# Nanobody substitutions against a Dysgonomonas DUF4377 protein

A tryptophan on a β-strand marks the site studied here, on a DUF4377 domain-containing protein from Dysgonomonas. Aliphatic residues, tyrosines and glutamates lie around it. All structures are modelled, and every effect on binding is a computed judgement of the interface, not a measurement.

Target sequence (possibly one domain of the protein): MHKSILALLGIILFLGSCTNNKNVERLTVASDYGACVGVVPQKCLWIKAEGSDQWEFWYSDIEGFNYEPGYEYVLEVKRESVALPAADQSSIKYVLEKVISKTRKQSEGLPM

Starting nanobody: EVQLQASGGGLVQPGGSLRLSCAASGISIRFRDMSWYRQAPGKQREVVATIKADGTTNYQDSVEGRFTISRDMAKNTVYLQMNSLKPEDTAVYFCNARFGGRGPGEYWGQGTQVTVSS

The two are predicted to dock like this:
Amino acid sequence: MHKSILALLGIILFLGSCTNNKNVERLTVASDYGACVGVVPQKCLWIKAEGSDQWEFWYSDIEGFNYEPGYEYVLEVKRESVALPAADQSSIKYVLEKVISKTRKQSEGLPM
Amino acid sequence: EVQLQASGGGLVQPGGSLRLSCAASGISIRFRDMSWYRQAPGKQREVVATIKADGTTNYQDSVEGRFTISRDMAKNTVYLQMNSLKPEDTAVYFCNARFGGRGPGEYWGQGTQVTVSS
């Protein structure tokens, strides 16, 4: 009962996230950068959105995330509004909320 | 490969309705501002409706109240429900995906023709 109560309390505390899920995204981040083209050729993270089986380039920063090649991550990131964004910038930024896992491995199926 | 496949255009009488679809592959619409643009013959391409990554929407004044942009995350598809159509709405409609407001990672679909005529 005491462990079940703690588990239920933990679930209840996280279940309040139904409204917070609107602003929180779960991402898988690949173990290697990809070569992408922004304004100029650059490196981009490869990510999978929750529920997607496809890698795609991530063109934003993830504030607070210290990426290390060689690890596959699962992250929770929060969307936040950016006041007065520059003309070529998104009005939304992504901030690291939590590192769910950090696994030393080579990600499979990265596009070439 | 990234593709935005727009469909649902056609010929409709004034006052009628159409629903446009934009199915995305190779990218998730979840992290992007998705927009519908239109271009009538001899006119500049103009934005009609946008749904931002956070779900907020914006509409051109001439279509507000008549058009609704929406998305289905499970189908990775964006829709434009067009009601009370007018001859002025006749145009080729294009789907656009942008990583926020940034030009890098911008994709365009091929258009779908909407014709509102008696």
């Amino acid at each position: 009962m005491h462990k079940s109560i703690l588990a239920l309390l933990g679930i209840i505390l996280f279940l309040g996230s139904c409204t917070n899920n609107k602003n929180v995204e779960r991402l898988t981040v690949a173990s290697d950068y990809g070569a992408c083209v922004g304004v100029v050729p650059q490196k981009c993270l490869w990510i999978k959105a929750e529920g997607s089986d496809q890698w795609e380039f991530w063109y934003s920063d993830i504030e607070g995330f210290n990426y290390e090649p060689g690890y596959e991550y699962v992250l929770e990131v929060k969307r936040e509004s950016v006041a007065l964004p520059a003309a070529d910038q998104s009005s939304i930024k992504y901030v690291l909320e939590k590192v769910i896992s950090k696994t030393r491995k080579q990600s499979e199926g990265l596009p070439m | 490969e990234v593709q935005l496949q727009a469909s649902g255009g056609g010929l409709v009488q004034p006052g009628g309705s159409l629903r446009l679809s934009c199915a995305a592959s190779g990218i998730s619409i979840r992290f992007r501002d998705m927009s519908w643009y239109r271009q009538a013959p001899g006119k500049q391409r103009e934005v009609v409706a946008t749904i931002k990554a956070d779900g907020t929407t914006n509409y051109q004044d001439s279509v507000e109240g008549r058009f609704t942009i929406s998305r289905d995350m499970a189908k990775n598809t964006v829709y434009l429900q067009m009601n009370s159509l007018k001859p002025e709405d006749t145009a080729v409609y294009f789907c656009n995906a942008r990583f926020g407001g940034r030009g890098p990672g911008e994709y365009w679909g091929q258009g779908t023709q909407v014709t509102v005529s008696s």

Numbering is sequential along each chain and follows no antibody scheme. Substitutions are always in the binder, and each design is built on and compared with the best design so far.

At the start, the binder's CDR1 places F31 against target W58 and nearby residues, while R30 and R32 form salt bridges with target E25 and E56. CDR2 reaches target I92, and CDR3 lies against target G38, W58, Y59 and S60.

## 1. D54G

D54G removes a CDR2 side chain that rests on target I92. The substitution is predicted to be tolerated, with no gain, and is not kept. Glycine only grazes target R79 and I92, so the aspartate's packing probably contributes little.

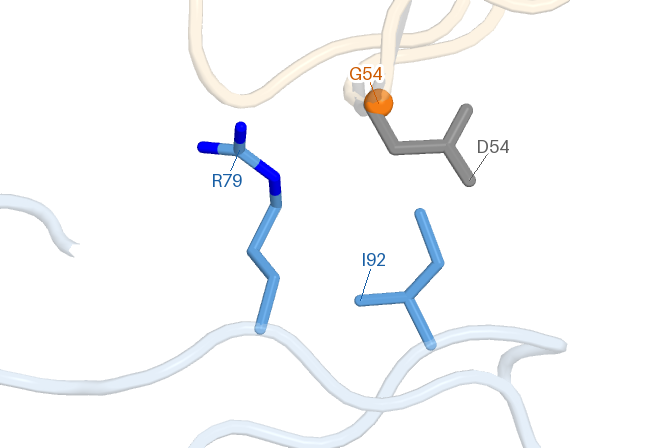
D54G beside target R79 and I92, with the old side chain in gray, the new one in orange and target residues in blue. Dashes in these pictures mark polar contacts in a single prediction; the description keeps to bonds found in a majority of the models.

## 2. S28T

In CDR1, S28 hydrogen-bonds through its backbone to target E56, and S28T adds a methyl group. The predicted effect is positive, making this the best design so far. Threonine keeps the backbone bond and adds a side-chain hydrogen bond to E56, while the backbone of binder A53 gains one to target R79. Branching may hold the hydroxyl in a better orientation toward the carboxylate.

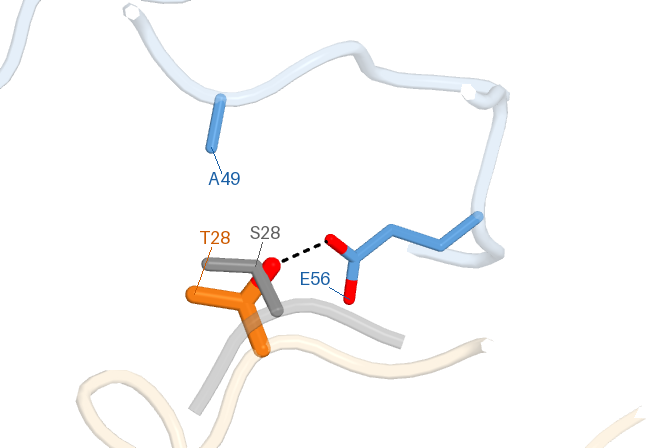
S28T with target A49 and E56.

## 3. R30N

R30N replaces a CDR1 arginine that lies along target E25, forms a salt bridge with it and makes a backbone hydrogen bond to target R79. This is predicted to be severely damaging, and arginine stays. Asparagine keeps only the backbone bond, and binder A53 loses its bond to R79. New packing of binder T28 on target E56 and F31 on target Y94 does not compensate. A short, neutral amide apparently lacks the reach and charge that E25 favors.

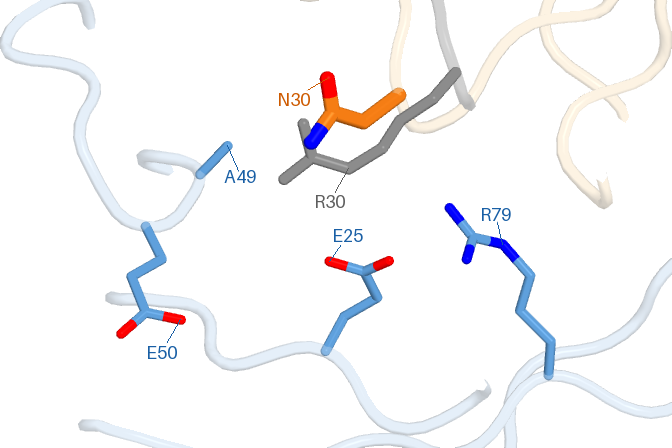
R30N with target E25, A49, E50 and R79.

## 4. T28V and G105W

T28V removes the hydroxyl that bonds to target E56, and G105W enlarges a CDR3 glycine that skims target V37 and Y59. By the model, this design is far less likely to bind, and both substitutions are dropped. No reliable binding arrangement emerges. The lost hydrogen bond, the bulky indole or both could be responsible.

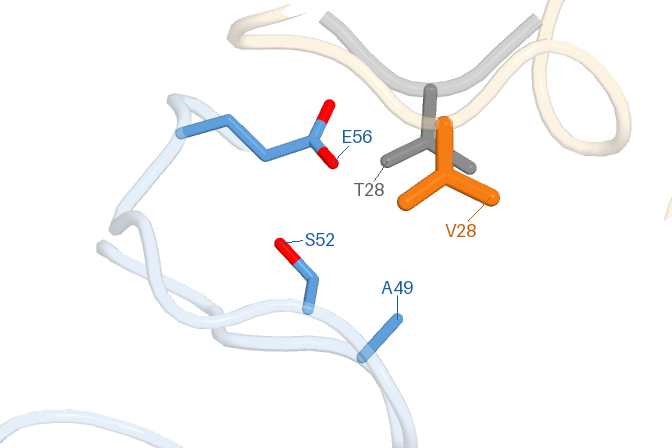
T28V with target A49, S52 and E56.

## 5. G101Y

G101 in CDR3 lightly brushes the target loop at D88, Q89 and S90. G101Y is predicted to diminish binding and is set aside. Tyrosine packs on D88, and binder G103 gains a backbone bond with target V39. However, binder F99 leaves target W58 and S60, binder A53 loses its bond to target R79, and binder R30 sits near that like-charged arginine. The ring seems to win its contact by displacing CDR3.

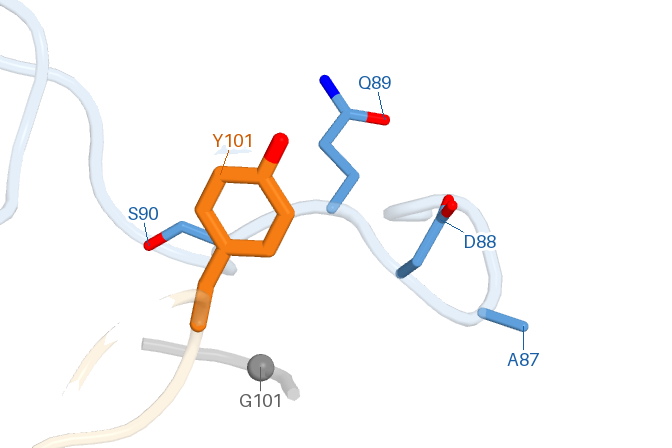
G101Y with target A87, D88, Q89 and S90.

## 6. K52F and G101L

K52F replaces a CDR2 lysine at the fringe of target S91, and G101L alters the glycine beside target D88 to S90. The predicted effect is negative, so neither is retained. Phenylalanine finds no stable partner. Leucine packs on D88, Q89 and S90, and binder R102 and G103 make new backbone bonds toward target V39 and, for R102, Q42. Yet binder F99 again loses target W58 and S60. The resemblance to design 5 suggests that bulk at position 101 shifts the loop, although K52F may contribute.

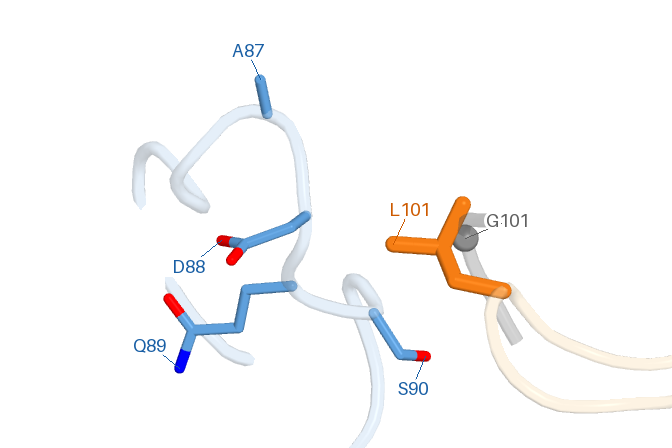
G101L with target A87, D88, Q89 and S90.

## 7. T28Y

T28Y puts an aromatic ring in place of the threonine that hydrogen-bonds to target E56. It is predicted to diminish binding sharply, and threonine remains. The model cannot place this binder with confidence. Tyrosine has a hydroxyl too, but probably carries it too far out, on a ring too large for the space.

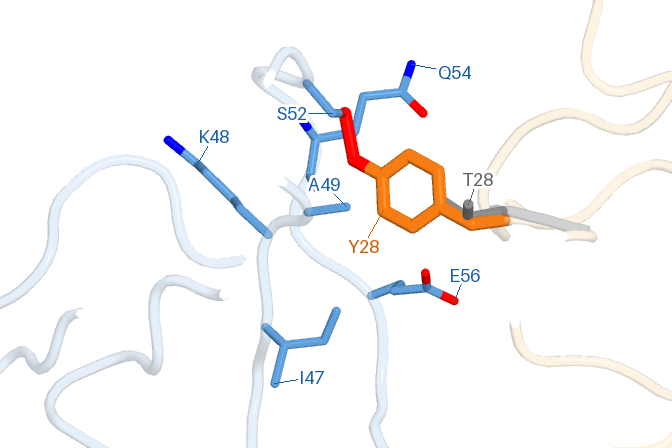
T28Y with target I47, K48, A49, S52, Q54 and E56.

## 8. A53V and P104L

A53V enlarges a CDR2 residue whose backbone bonds to target R79, and P104L replaces a CDR3 proline resting on target G38 and Y59. The pair is predicted to be advantageous and gives the best design so far. Valine packs on target R79 and I92 in place of the backbone bond, leucine keeps the proline's partners, and binder R102 settles against target S90. Added nonpolar contact is a plausible explanation, but neither substitution can be credited alone.

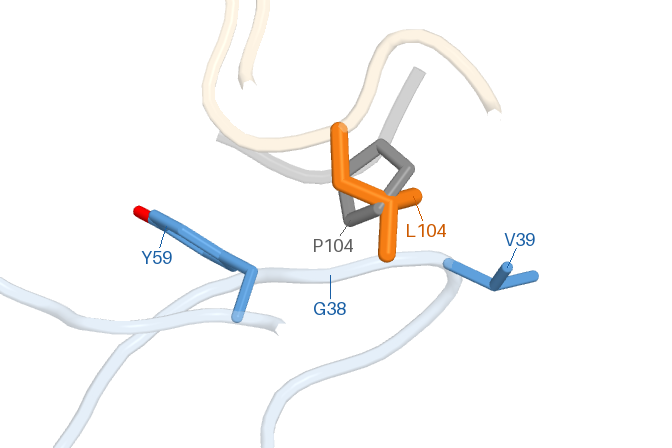
P104L with target G38, V39 and Y59.

## 9. R32Y

R32Y replaces the CDR1 arginine that forms a salt bridge with target E56. The substitution is predicted to boost binding, and this becomes the best design so far. Tyrosine itself makes only glancing contact with target E56, F57 and Y59. Elsewhere, binder F31 now packs on E56, and the backbone of binder G100 bonds to target S90. Binder L104 trades target Y59 for V39, while binder R102 leaves S90. The benefit may be indirect, with neighboring residues seating better, and this salt bridge appears dispensable.

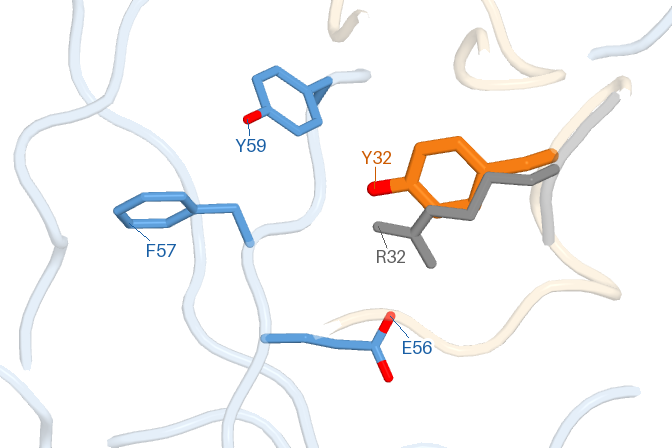
R32Y with target E56, F57 and Y59.

## 10. G103P

G103P stiffens CDR3 at a glycine that only brushes target Y59 and S60. Predicted binding is essentially unchanged, and the substitution is not adopted. Proline has no lasting target contact, binder F31 loses target E56, and binder L104 loses target V39. Those contacts may therefore be of minor importance.

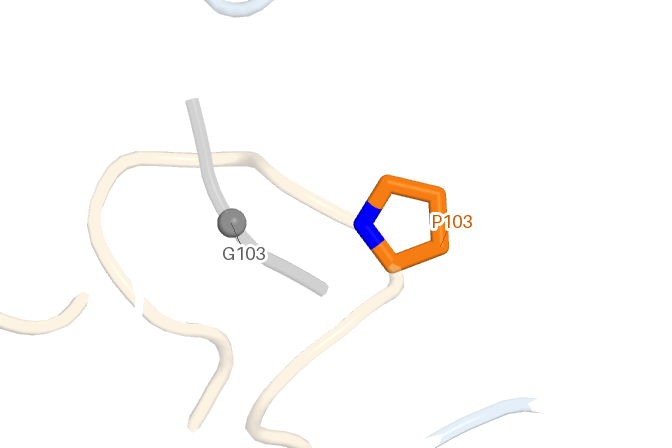
G103P, with the old binder laid onto the new pose and no target residue close enough to draw.

## 11. G103N

G103N gives the same glycine, at the edge of target Y59 and S60, a polar side chain. This is predicted to be tolerated without benefit, so glycine stays. Asparagine just reaches target G38 and V39, and binder L104 again loses V39. Position 103 seems too peripheral for either side chain to matter.

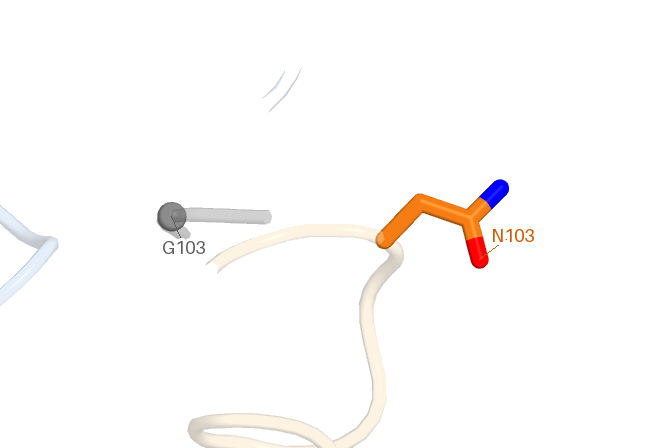
G103N, with the old binder laid onto the new pose and no target residue near enough to show.

## 12. F31Y and G105M

F31Y adds a hydroxyl to the ring lying on target E25, L27, A49, E56 and W58. G105M extends a glycine in faint contact with target Y59. The design is less likely to bind, by the model, and is not carried forward. Tyrosine hydrogen-bonds to E25 but gives up L27 and E56, while methionine packs on Y59. Binder R30 no longer packs on E25, and binder G101 and L104 lose their respective contacts with target S90 and V39. The hydroxyl may disturb the fit around E25, but its effect cannot be separated from that of methionine.

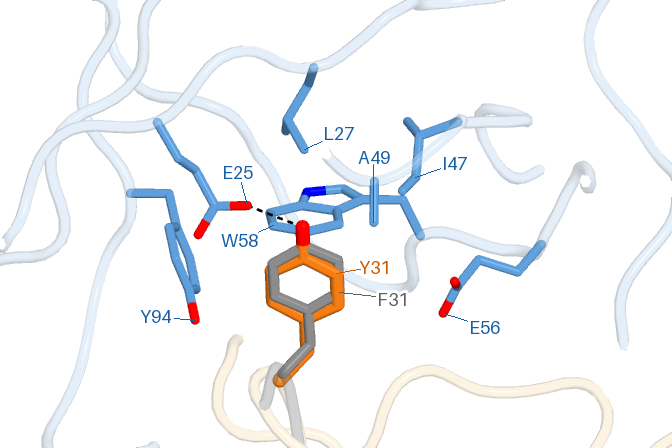
F31Y with target E25, L27, I47, A49, E56, W58 and Y94.

## 13. R102K

R102K shortens a CDR3 side chain loosely adjacent to target S60, V82, I92 and K93. The predicted effect is neutral, and arginine is kept. Lysine is similarly loose, near target Y59, S60, S90, I92 and K93, suggesting that the guanidinium group has no specific role.

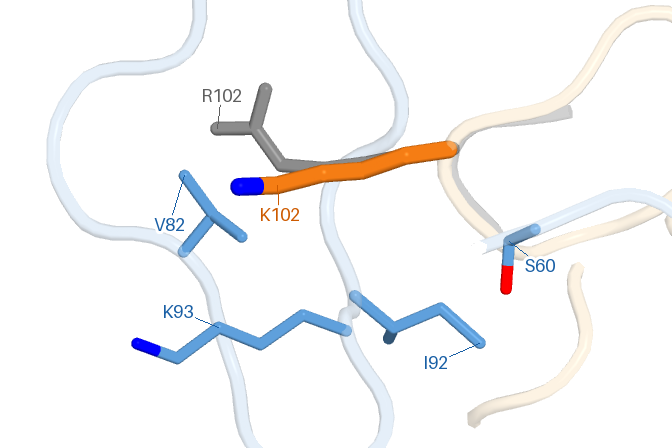
R102K with target S60, V82, I92 and K93.

## 14. F31G and F99M

F31G removes the ring on target E25, L27, A49, E56 and W58, while F99M replaces the ring on target W58, Y59 and S60. Together they are predicted to be highly damaging, and both are discarded. The model finds no dependable placement for the binder. Losing both aromatic partners of W58 probably strips out the interface's nonpolar core, though each substitution's share is unknown.

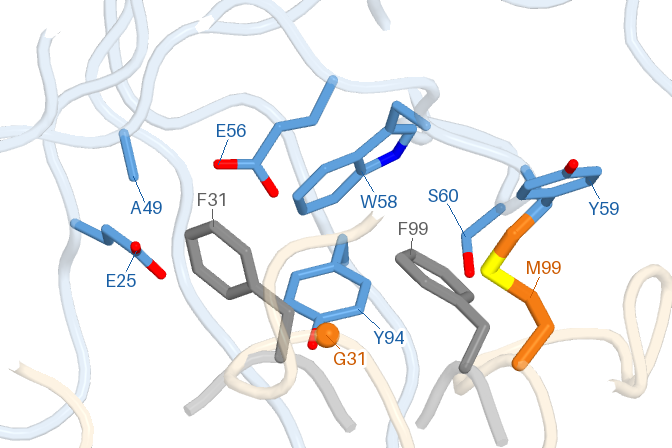
F31G and F99M with target E25, A49, E56, W58, Y59, S60 and Y94.

## 15. F31I

F31I exchanges the same ring, spanning target E25, L27, A49, E56 and W58, for a branched aliphatic group. The predicted effect is negative, so phenylalanine remains. Isoleucine holds E25 and W58 but loses the rest. Hydrophobicity alone appears insufficient without the ring's breadth.

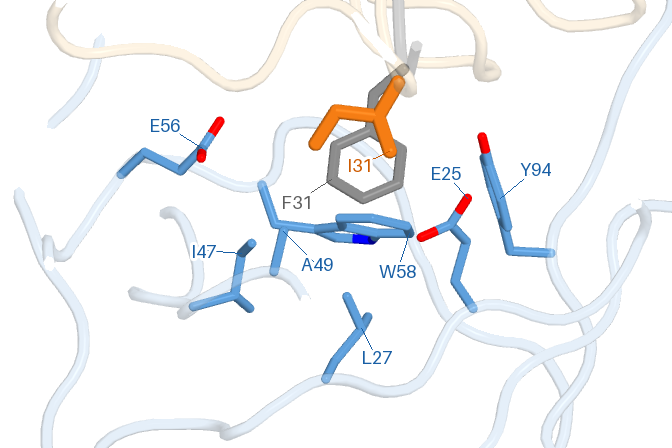
F31I with target E25, L27, I47, A49, E56, W58 and Y94.

## 16. T28G

T28G removes a side chain that now packs on target A49 as well as bonding to target E56. It is predicted to diminish binding and is not kept. Only the backbone bond to E56 survives, which suggests that threonine's hydroxyl, methyl or both add to the fit.

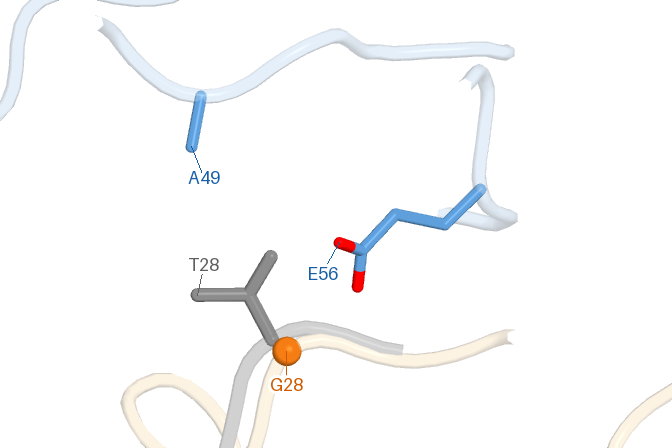
T28G with target A49 and E56.

## What the target favors

Design 9 is the best overall, carrying S28T, R32Y, A53V and P104L. It has a confidently modelled interface and is predicted to bind far better than the starting nanobody.

Final nanobody: EVQLQASGGGLVQPGGSLRLSCAASGITIRFYDMSWYRQAPGKQREVVATIKVDGTTNYQDSVEGRFTISRDMAKNTVYLQMNSLKPEDTAVYFCNARFGGRGLGEYWGQGTQVTVSS

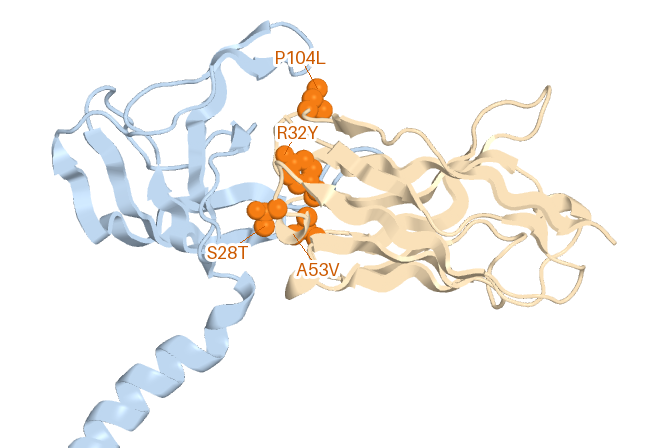
The final complex, with the target in pale blue, the binder in pale orange and side chains that differ from the start as orange spheres.

The predictions favor a CDR1 with threonine at 28 bonding to target E56, a long, positive side chain at 30 for target E25, and phenylalanine at 31 across target L27, A49 and W58. At 32, tyrosine is preferred to arginine despite the lost salt bridge.

The favored CDR3 lays F99 on target W58, Y59 and S60, and Y107 packs on and hydrogen-bonds to Y59. Binder G100 and G101 offer their backbones to target S90. Nonpolar residues at binder positions 53 and 104, favored as a pair, cover target R79 and I92 and target V39, respectively. Positions 54, 102 and 103 tolerate the substitutions tried.

The predictions argue against a ring or glycine at 28, a short neutral residue at 30, a smaller side chain at 31, and bulk at 101, where new contacts come with F99 leaving target W58. Large residues at 105 also appear only in designs with poorer predicted binding, but are never tested alone.